The target was cyclic pyranopterin monophosphate synthase MoaC, an archaeal enzyme of molybdenum cofactor biosynthesis. Its binding site consisted of an exposed strand edge and the helical surface beside it, where hydrophobic side chains lay among charged ones.

Target sequence: MENSKISMVDISEKKEIQRTAIAEGRIFLKKNTIEQIRSKIIKKGDVLINAQLSAINAIKKTPELIFLAHPIPISNVNVEFDINEDKSFIKTTVSVKSIAKTGVELEAILGVQIALLTIWDMTKYLEKDEMGQYPSTKITDIVVLKKIKENI

Starting design, a 66-residue minibinder: GSSSSDLGEGSQRYRITYNAITNEFEYKFTPGSDSEEEKKIIAQSQKNFEKGAKAFKEQQEREAQQ

Backbone model:
């Protein structure tokens, strides 16, 4: 009987090919908070620029954060925000490319998470209620949109 | 098509692309309207990005030398 184990998936026989993963997610914020982000008046600095750079940095450090993740050489990262004031959310889309033996969807998802977490941290002073809770703030809808494999 | 329908689904868009092989950035920041106020906001975003990107690229170069 085989006991439970913790190990990386063995990929030694896989070919190195160009792999792309695209993920997205949303953060819901109060409308006033979104307006302040758009207007560049958040006291901690430029929220979206900081979130984008933090996401790129985290993607490059994925194996340091996710115990069983393979070290993957990242070649290209795209980070995009779309601000929707009417529906009171910011959507991020992260695309990651690598020439690797395994996919990069984990990196793309991590990038989305860190981008949205950075937005949360920089704006939390506007989002807390008088009891220190976050009644309106939510990170949700995190999905992998697409995985692409291409020969080089 | 009407430009107002495009503005209803993501009025501002901030895109950064980082090439990890060359350690170079590209960016495209799209205003949600033609107003002078929004153009100034986008210009400020570009300045903020260039400062942050410079710091990021210098950090990557230092780490690569170790």
């Amino acid at each position: 009987m085989e006991n439970s184990k913790i190990s990386m998936v063995d990929i030694s026989e896989k070919k190195e090919i160009q792999r792309t993963a695209i993920a997205e997610g949303r953060i819901f914020l109060k409308k006033n908070t979104i307006e302040q982000i758009r207007s560049k008046i958040i006291k901690k600095g430029d929220v979206l620029i900081n979130a984008q750079l933090s996401a790129i940095n985290a993607i490059k450090k994925t194996p340091e954060l996710i115990f069983l993740a393979h070290p993957i050489p990242i070649s290209n990262v795209n980070v995009e925000f779309d601000i929707n004031e009417d529906k009171s959310f910011i959507k991020t889309t992260v695309s990651v490319k690598s020439i690797a033996k395994t996919g990069v969807e984990l990196e793309a998802i991590l990038g989305v998470q860190i981008a949205l977490l950075t937005i949360w941290d920089m704006t939390k002073y506007l989002e807390k209620d008088e009891m220190g809770q976050y009644p309106s703030t939510k990170i949700t809808d995190i999905v992998v949109l697409k995985k692409i494999k291409e020969n080089i | 098509g009407s430009s107002s329908s495009d503005l209803g689904e993501g009025s501002q868009r901030y895109r950064i692309t980082y090439n990890a092989i060359t350690n170079e950035f590209e960016y495209k920041f799209t205003p949600g309207s033609d107003s002078e106020e929004e153009k100034k906001i986008i210009a400020q975003s570009q300045k903020n990005f260039e400062k942050g990107a410079k710091a990021f690229k210098e950090q990557q170069e230092r780490e690569a030398q170790q």

All structures and changes in binding described here came from computation, not measurement.

The binder's first strand and the following loop paired with the target backbone from S75 to I83. Its second strand and helix covered target I49, L53 and I56, and the helix also reached target R38, K40, K60 and K61. Each step made one or more replacements in the baseline, the best binder design up to that point.

## Step 1: F25L

F25L caused a large predicted loss. On the binder's second strand, F25 had rested against target L53. The variant could not be placed reliably on the target, perhaps because leucine, although hydrophobic, could not fill the space of the aromatic ring. The starting design remained the baseline.

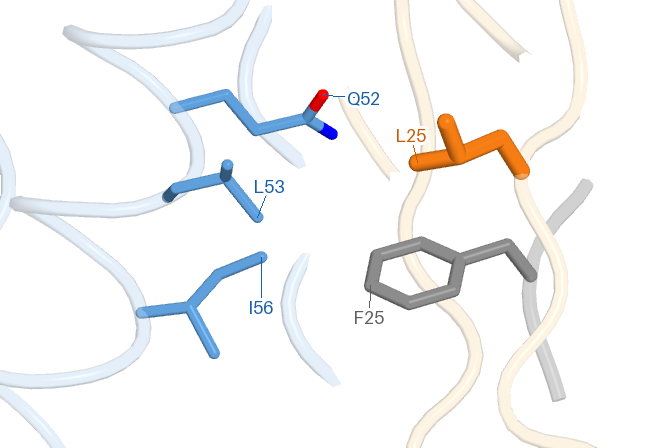
F25L beside target Q52, L53 and I56, with the old side chain in gray, the new in orange and target residues in blue. Each close-up shows one of several predicted models, with close polar atoms joined by dashes; the text follows the consensus of the predictions, so the two can differ.

## Step 2: Q12M and E38D

With Q12M and E38D, predicted binding improved, and the pair entered the baseline. On the first strand, M12 kept the backbone hydrogen bond to target I83 and the packing against target R38, but no longer packed against I83. In the binder's helix, D38 preserved the salt bridge to target R38. Methionine may have suited the arginine's aliphatic stem, but these contacts did not clearly explain the gain.

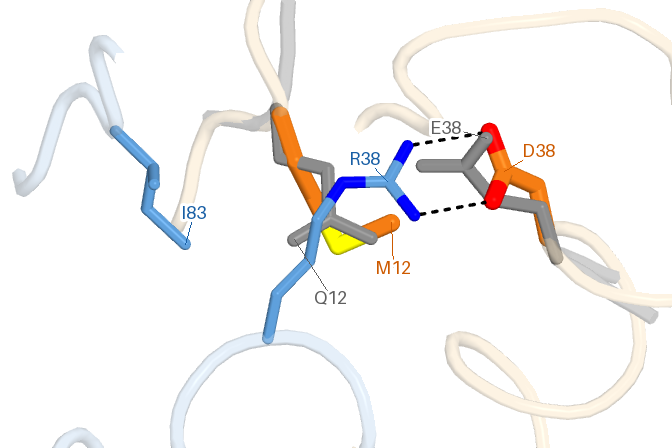
Q12M and E38D with target R38 and I83.

## Step 3: Y18S and F29M

The design carrying Y18S and F29M was predicted to bind far worse and was discarded. First-strand S18 still touched target I56 and paired with target V77, whereas second-strand M29 lost the phenylalanine's contact with target I49. Despite some new contacts elsewhere, binder F49 also left I49, and binder Y14 left target K40. Thinner hydrophobic cover was a plausible cause, though neither replacement was isolated.

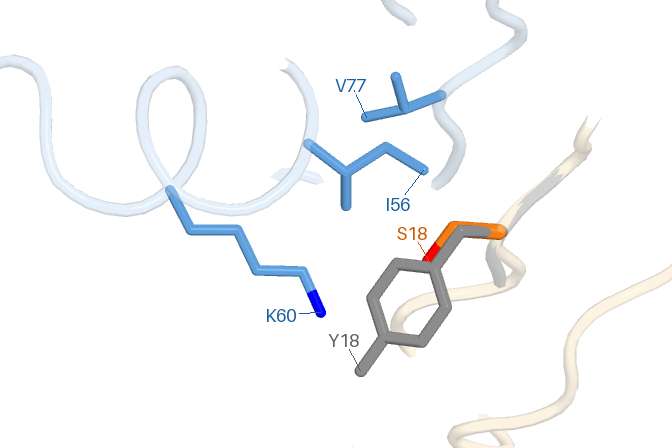
Y18S with target I56, K60 and V77.

## Step 4: I41H and F56Q

I41H and F56Q, both in the binder's helix, sharply reduced predicted binding and were not kept. H41 gained a hydrogen bond to the backbone of target R38 but stopped packing against target K40. Binder F56 had covered target L53, I56 and N57, while Q56 only grazed L53 and N57. The new polar contact apparently did not repay the lost packing.

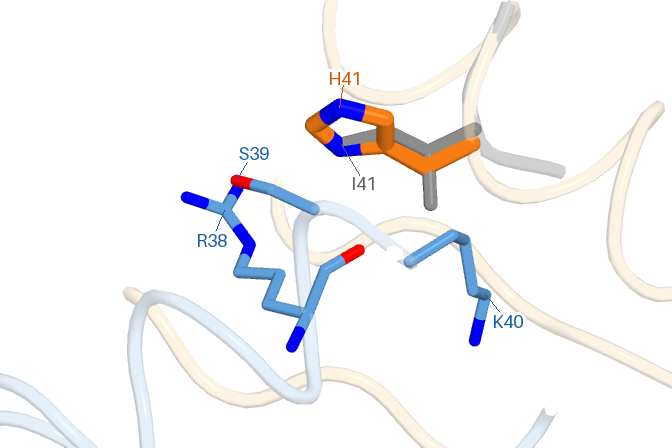
I41H with target R38, S39 and K40.

## Step 5: Y14Q

Y14Q left predicted binding essentially unchanged, so the baseline stood. On the first strand, glutamine kept the backbone bonds, the hydrogen bond to target K40 and the contact with target L48. It gave up packing against target K40 and F81 and added a side-chain hydrogen bond to target Q52. The aromatic ring therefore seemed dispensable.

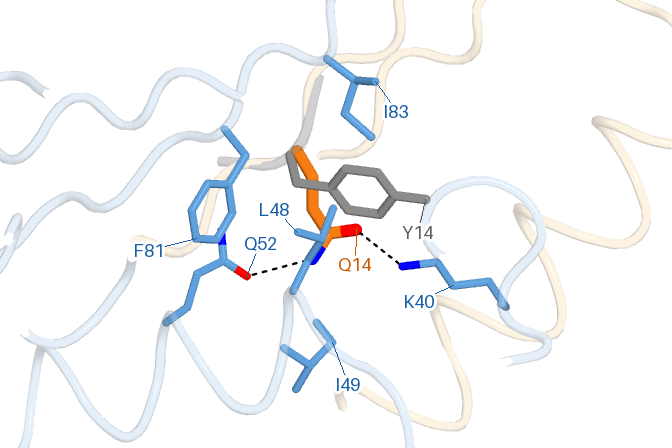
Y14Q with target K40, L48, Q52 and F81.

## Step 6: Y14S

Y14S brought a predicted gain and was carried forward. Serine kept the backbone bonds and hydrogen-bonded to target Q52 through its side chain, while shedding tyrosine's side-chain contacts with target K40, L48 and F81. Glutamine had also bonded to Q52, so that bond alone was an unlikely explanation. The smaller serine may have let the strand settle better: binder M12 now packed against target I83, and binder I16 against target L53.

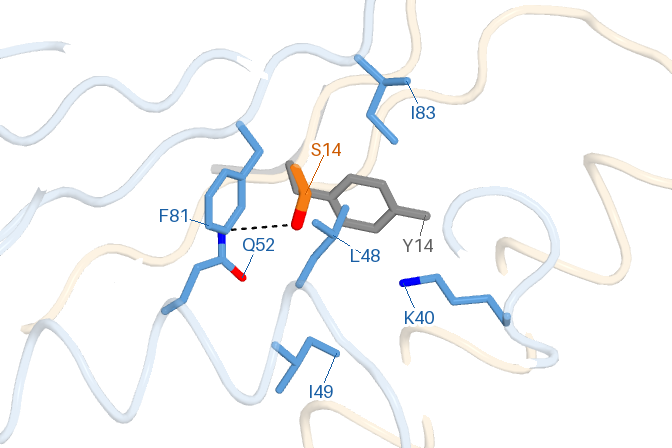
Y14S with target K40, L48, Q52 and F81.

## Step 7: T17H, A20H and F29Y

T17H, A20H and F29Y made the design far less likely to bind, by the model, and were dropped. In the baseline, binder T17 hydrogen-bonded to target N78, loop residue A20 paired with target S75, and binder F29 now lay against target K40. Bulky histidines may have disturbed the strand pairing, but no dependable arrangement of the complex emerged to show this.

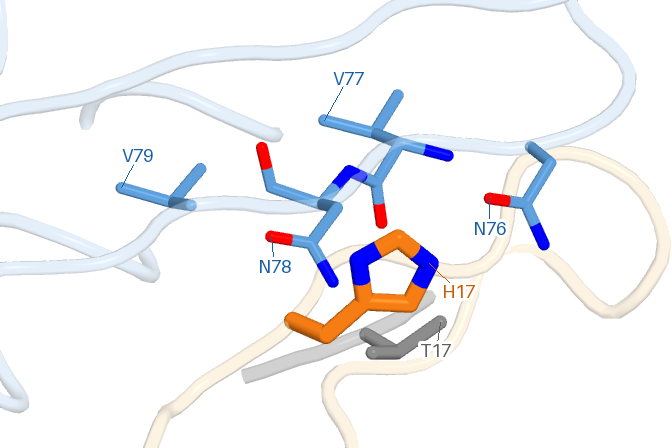
T17H laid onto the earlier design's pose, with target N76, V77, N78 and V79.

## Step 8: S11D, F29V and P31T

With S11D, F29V and P31T, the design was predicted to bind better and became the baseline. Binder S11 had only brushed target I83; D11 packed against it and hydrogen-bonded to the backbone of target E85. The binder's loop backbone at E9, G10 and D11 also engaged target R38. On the second strand, V29 made no lasting target contact and T31 scarcely reached R38. A better-anchored loop was a plausible explanation, to which any of the replacements could have contributed.

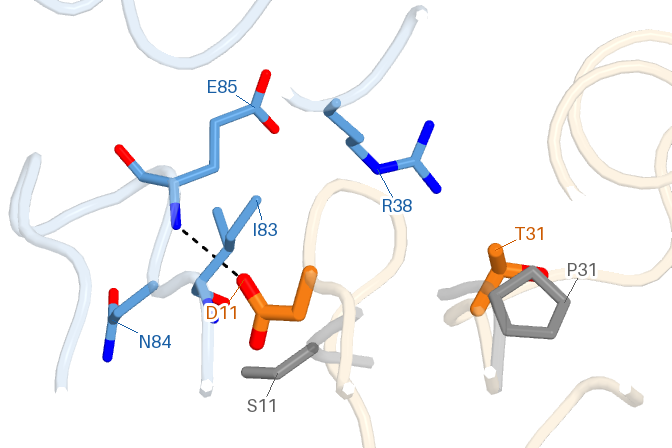
S11D and P31T with target R38, I83, N84 and E85.

## Step 9: R13L, I16F and N19E

A large predicted loss followed R13L, I16F and N19E, leaving the baseline in place. Along the first strand, R13 had formed salt bridges with target E80 and D82, I16 had packed against target Q52 and L53, and N19 had skimmed target S75 and N76. The variant's position on the target was uncertain, so lost charge pairing and crowding by the new ring remained only possibilities.

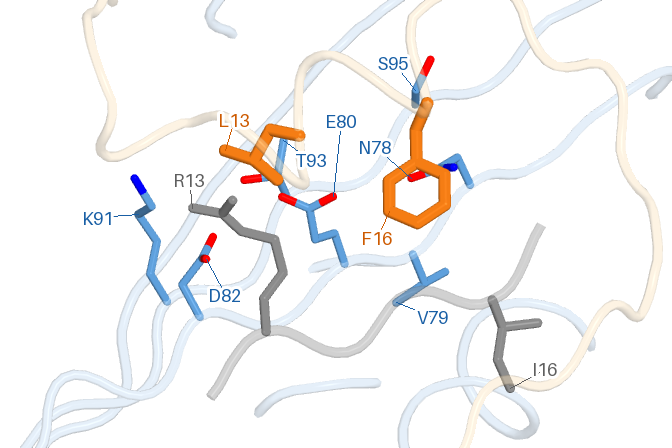
I16F and R13L laid onto the earlier design's pose, with target N78, V79, E80 and D82.

## Step 10: D11S, R13T and S14Y

D11S, R13T and S14Y reduced predicted binding and were set aside. The binder's loop lost its hydrogen bonds to target R38 and E85, and neutral T13 could not keep the salt bridges to target E80 and D82. Y14 packed against target L48 and I83 but lacked serine's side-chain bond to target Q52. Because earlier replacements were reversed too, the cost of removing R13 could not be separated.

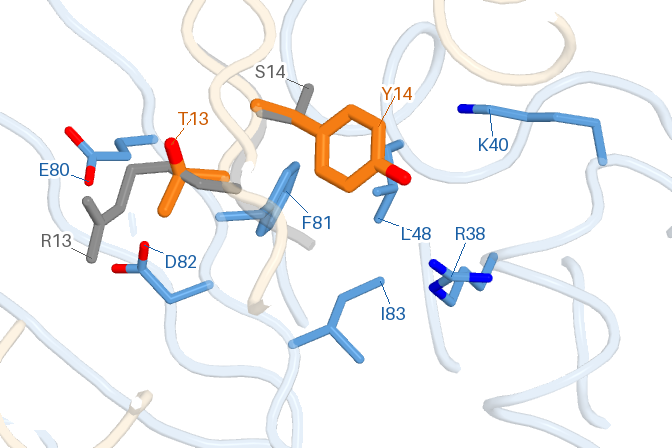
S14Y and R13T with target L48, E80, F81, D82 and I83.

## Step 11: R15E and S45N

The variant with R15E and S45N was predicted to bind worse, and the baseline held. First-strand R15 had formed a salt bridge with target E80; E15 hydrogen-bonded to target N78 but put a negative charge beside E80. In the helix, N45 preserved the hydrogen bond to target K40, making charge repulsion the likelier explanation.

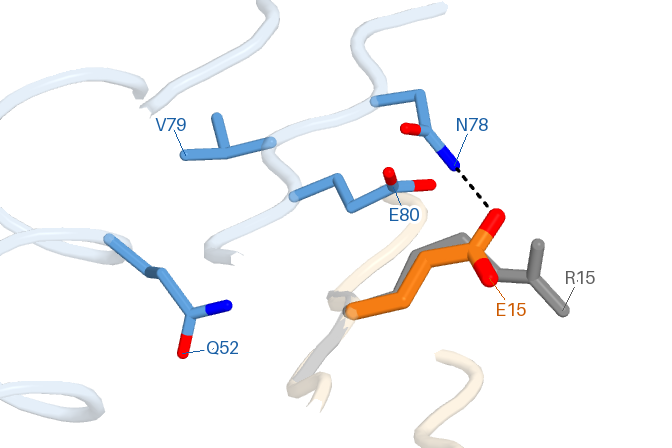
R15E with target Q52, N78, V79 and E80.

## Step 12: M12W, Y18W and T31W

M12W, Y18W and T31W gave a predicted loss and were not retained. W12 added packing against target I37, W18 lay against target K60 instead of hydrogen-bonding to it, and W31 hardly met the target. Meanwhile, binder E9, G10 and D11 lost their backbone bonds to target R38. The large rings may have bought extra packing at the loop's expense.

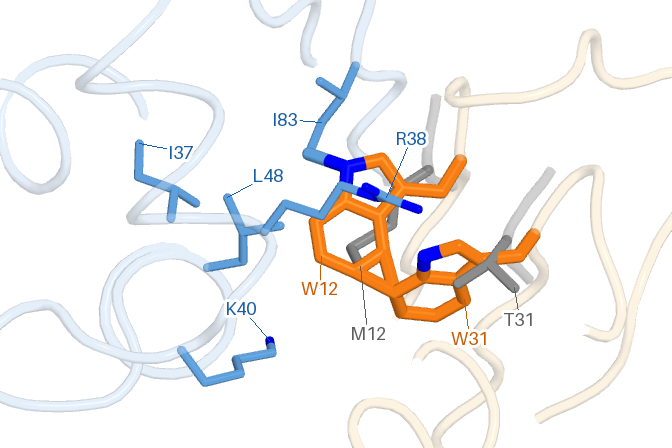
M12W and T31W with target I37, R38, K40 and I83.

## Step 13: R15F, Y18D and F56E

Predicted binding fell steeply with R15F, Y18D and F56E, and none was kept. The model found no trustworthy placement for this variant. The replacements removed the arginine that paired with target E80 and the aromatic rings that together covered target L53, I56 and N57. Short acidic side chains were probably poor cover for that largely hydrophobic patch.

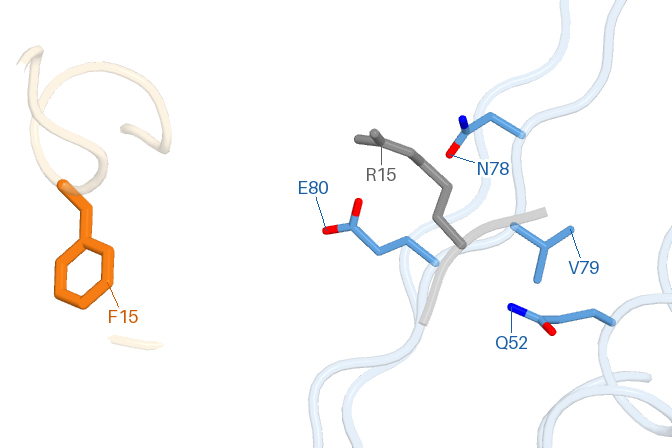
R15F laid onto the earlier design's pose, with target Q52, N78, V79 and E80.

## Step 14: R15W, I16Y and Y18Q

By the model, R15W, I16Y and Y18Q left the design less likely to bind, so the baseline stayed. W15 touched target E80 without a salt bridge. Y16 extended to target I49, and Q18 kept tyrosine's contacts, but binder F25 came away from target L53 and binder S14 lost its backbone bond to target Q52. The missing charge or the added bulk on the first strand could have been responsible.

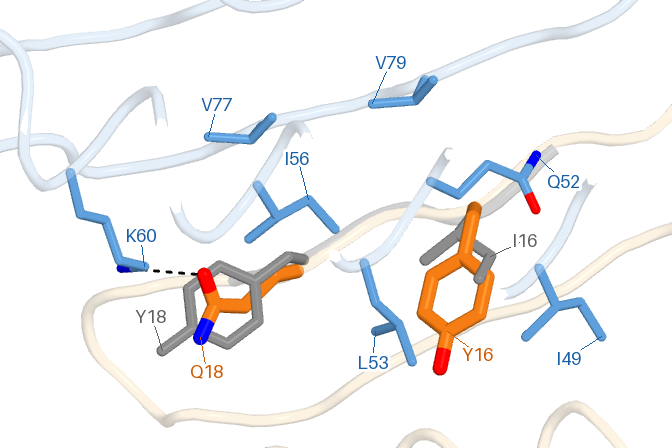
I16Y and Y18Q with target I49, Q52, L53, I56 and K60.

## Step 15: R15D, G52A and F56N

R15D, G52A and F56N produced a predicted loss and were discarded. D15 set a like charge beside target E80, which also lost its salt bridge to binder R13. In the helix, A52 made only glancing contact, and N56 hydrogen-bonded to target N57 but no longer covered target L53 and I56. Repulsion and lost packing may both have contributed.

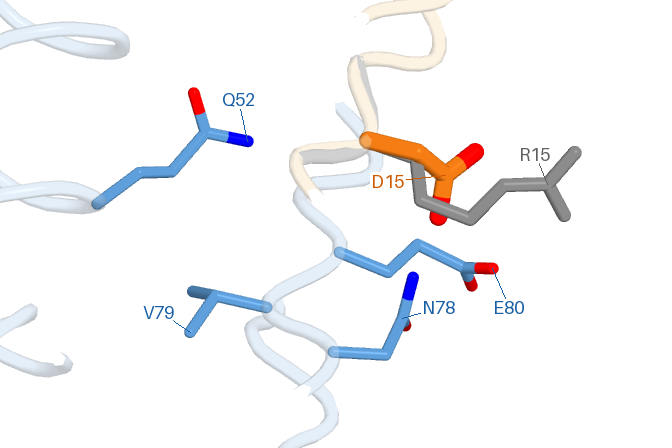
R15D with target Q52, N78, V79 and E80.

## Step 16: Y18E

After Y18E, predicted binding was about the same, and the baseline kept its tyrosine. Glutamate still packed against target I56 and paired with the backbone of target V77, while a salt bridge replaced the hydrogen bond to target K60. This suggested that the ring was not essential, and that earlier losses involving binder position 18 could not simply be blamed on its removal.

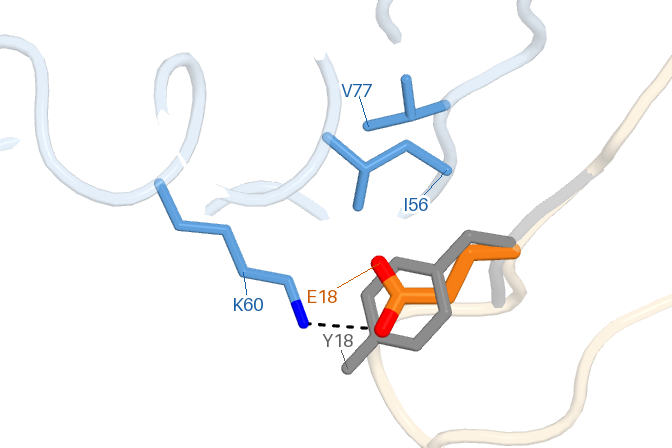
Y18E with target I56, K60 and V77.

## The resulting design

The best design was the baseline reached in step 8: GSSSSDLGEGDMRSRITYNAITNEFEYKVTTGSDSEEDKKIIAQSQKNFEKGAKAFKEQQEREAQQ

It carried S11D, Q12M, Y14S, F29V, P31T and E38D. It was predicted to bind far better than the starting design, with a confidently modelled interface.

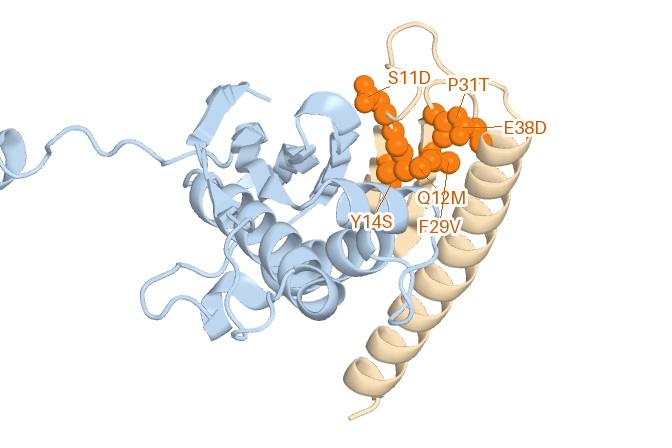
The whole final complex, with the target in pale blue, the binder in pale orange and side chains that differ from the start as orange spheres.

## What the predictions favored

The predictions favored a binder that paired with the target's strand edge through the backbone at positions 12, 14, 16, 18 and 20. At binder position 14, small polar serine did better than tyrosine or glutamine. Position 18 accepted tyrosine or glutamate, each able to touch target I56 and bond to target K60. Binder R13 and R15 complemented target E80 and D82, and every design lacking either arginine fared worse, though always with other replacements present.

Over the target's helical surface, the favored design placed hydrophobic side chains: binder I16, F25 and F56 around target L53 and I56, and binder I41 against target R38 to K40. Of these, only F25 was tested alone. Around target R38, it combined binder M12, acidic D38 and a hydrogen-bonded loop containing D11, each introduced alongside other replacements.

The predictions argued against leucine at binder position 25. Less directly, through combined replacements, they also argued against acids facing target E80, polar substitutes for binder F56, and larger rings added along the paired strand, even where those rings made new contacts.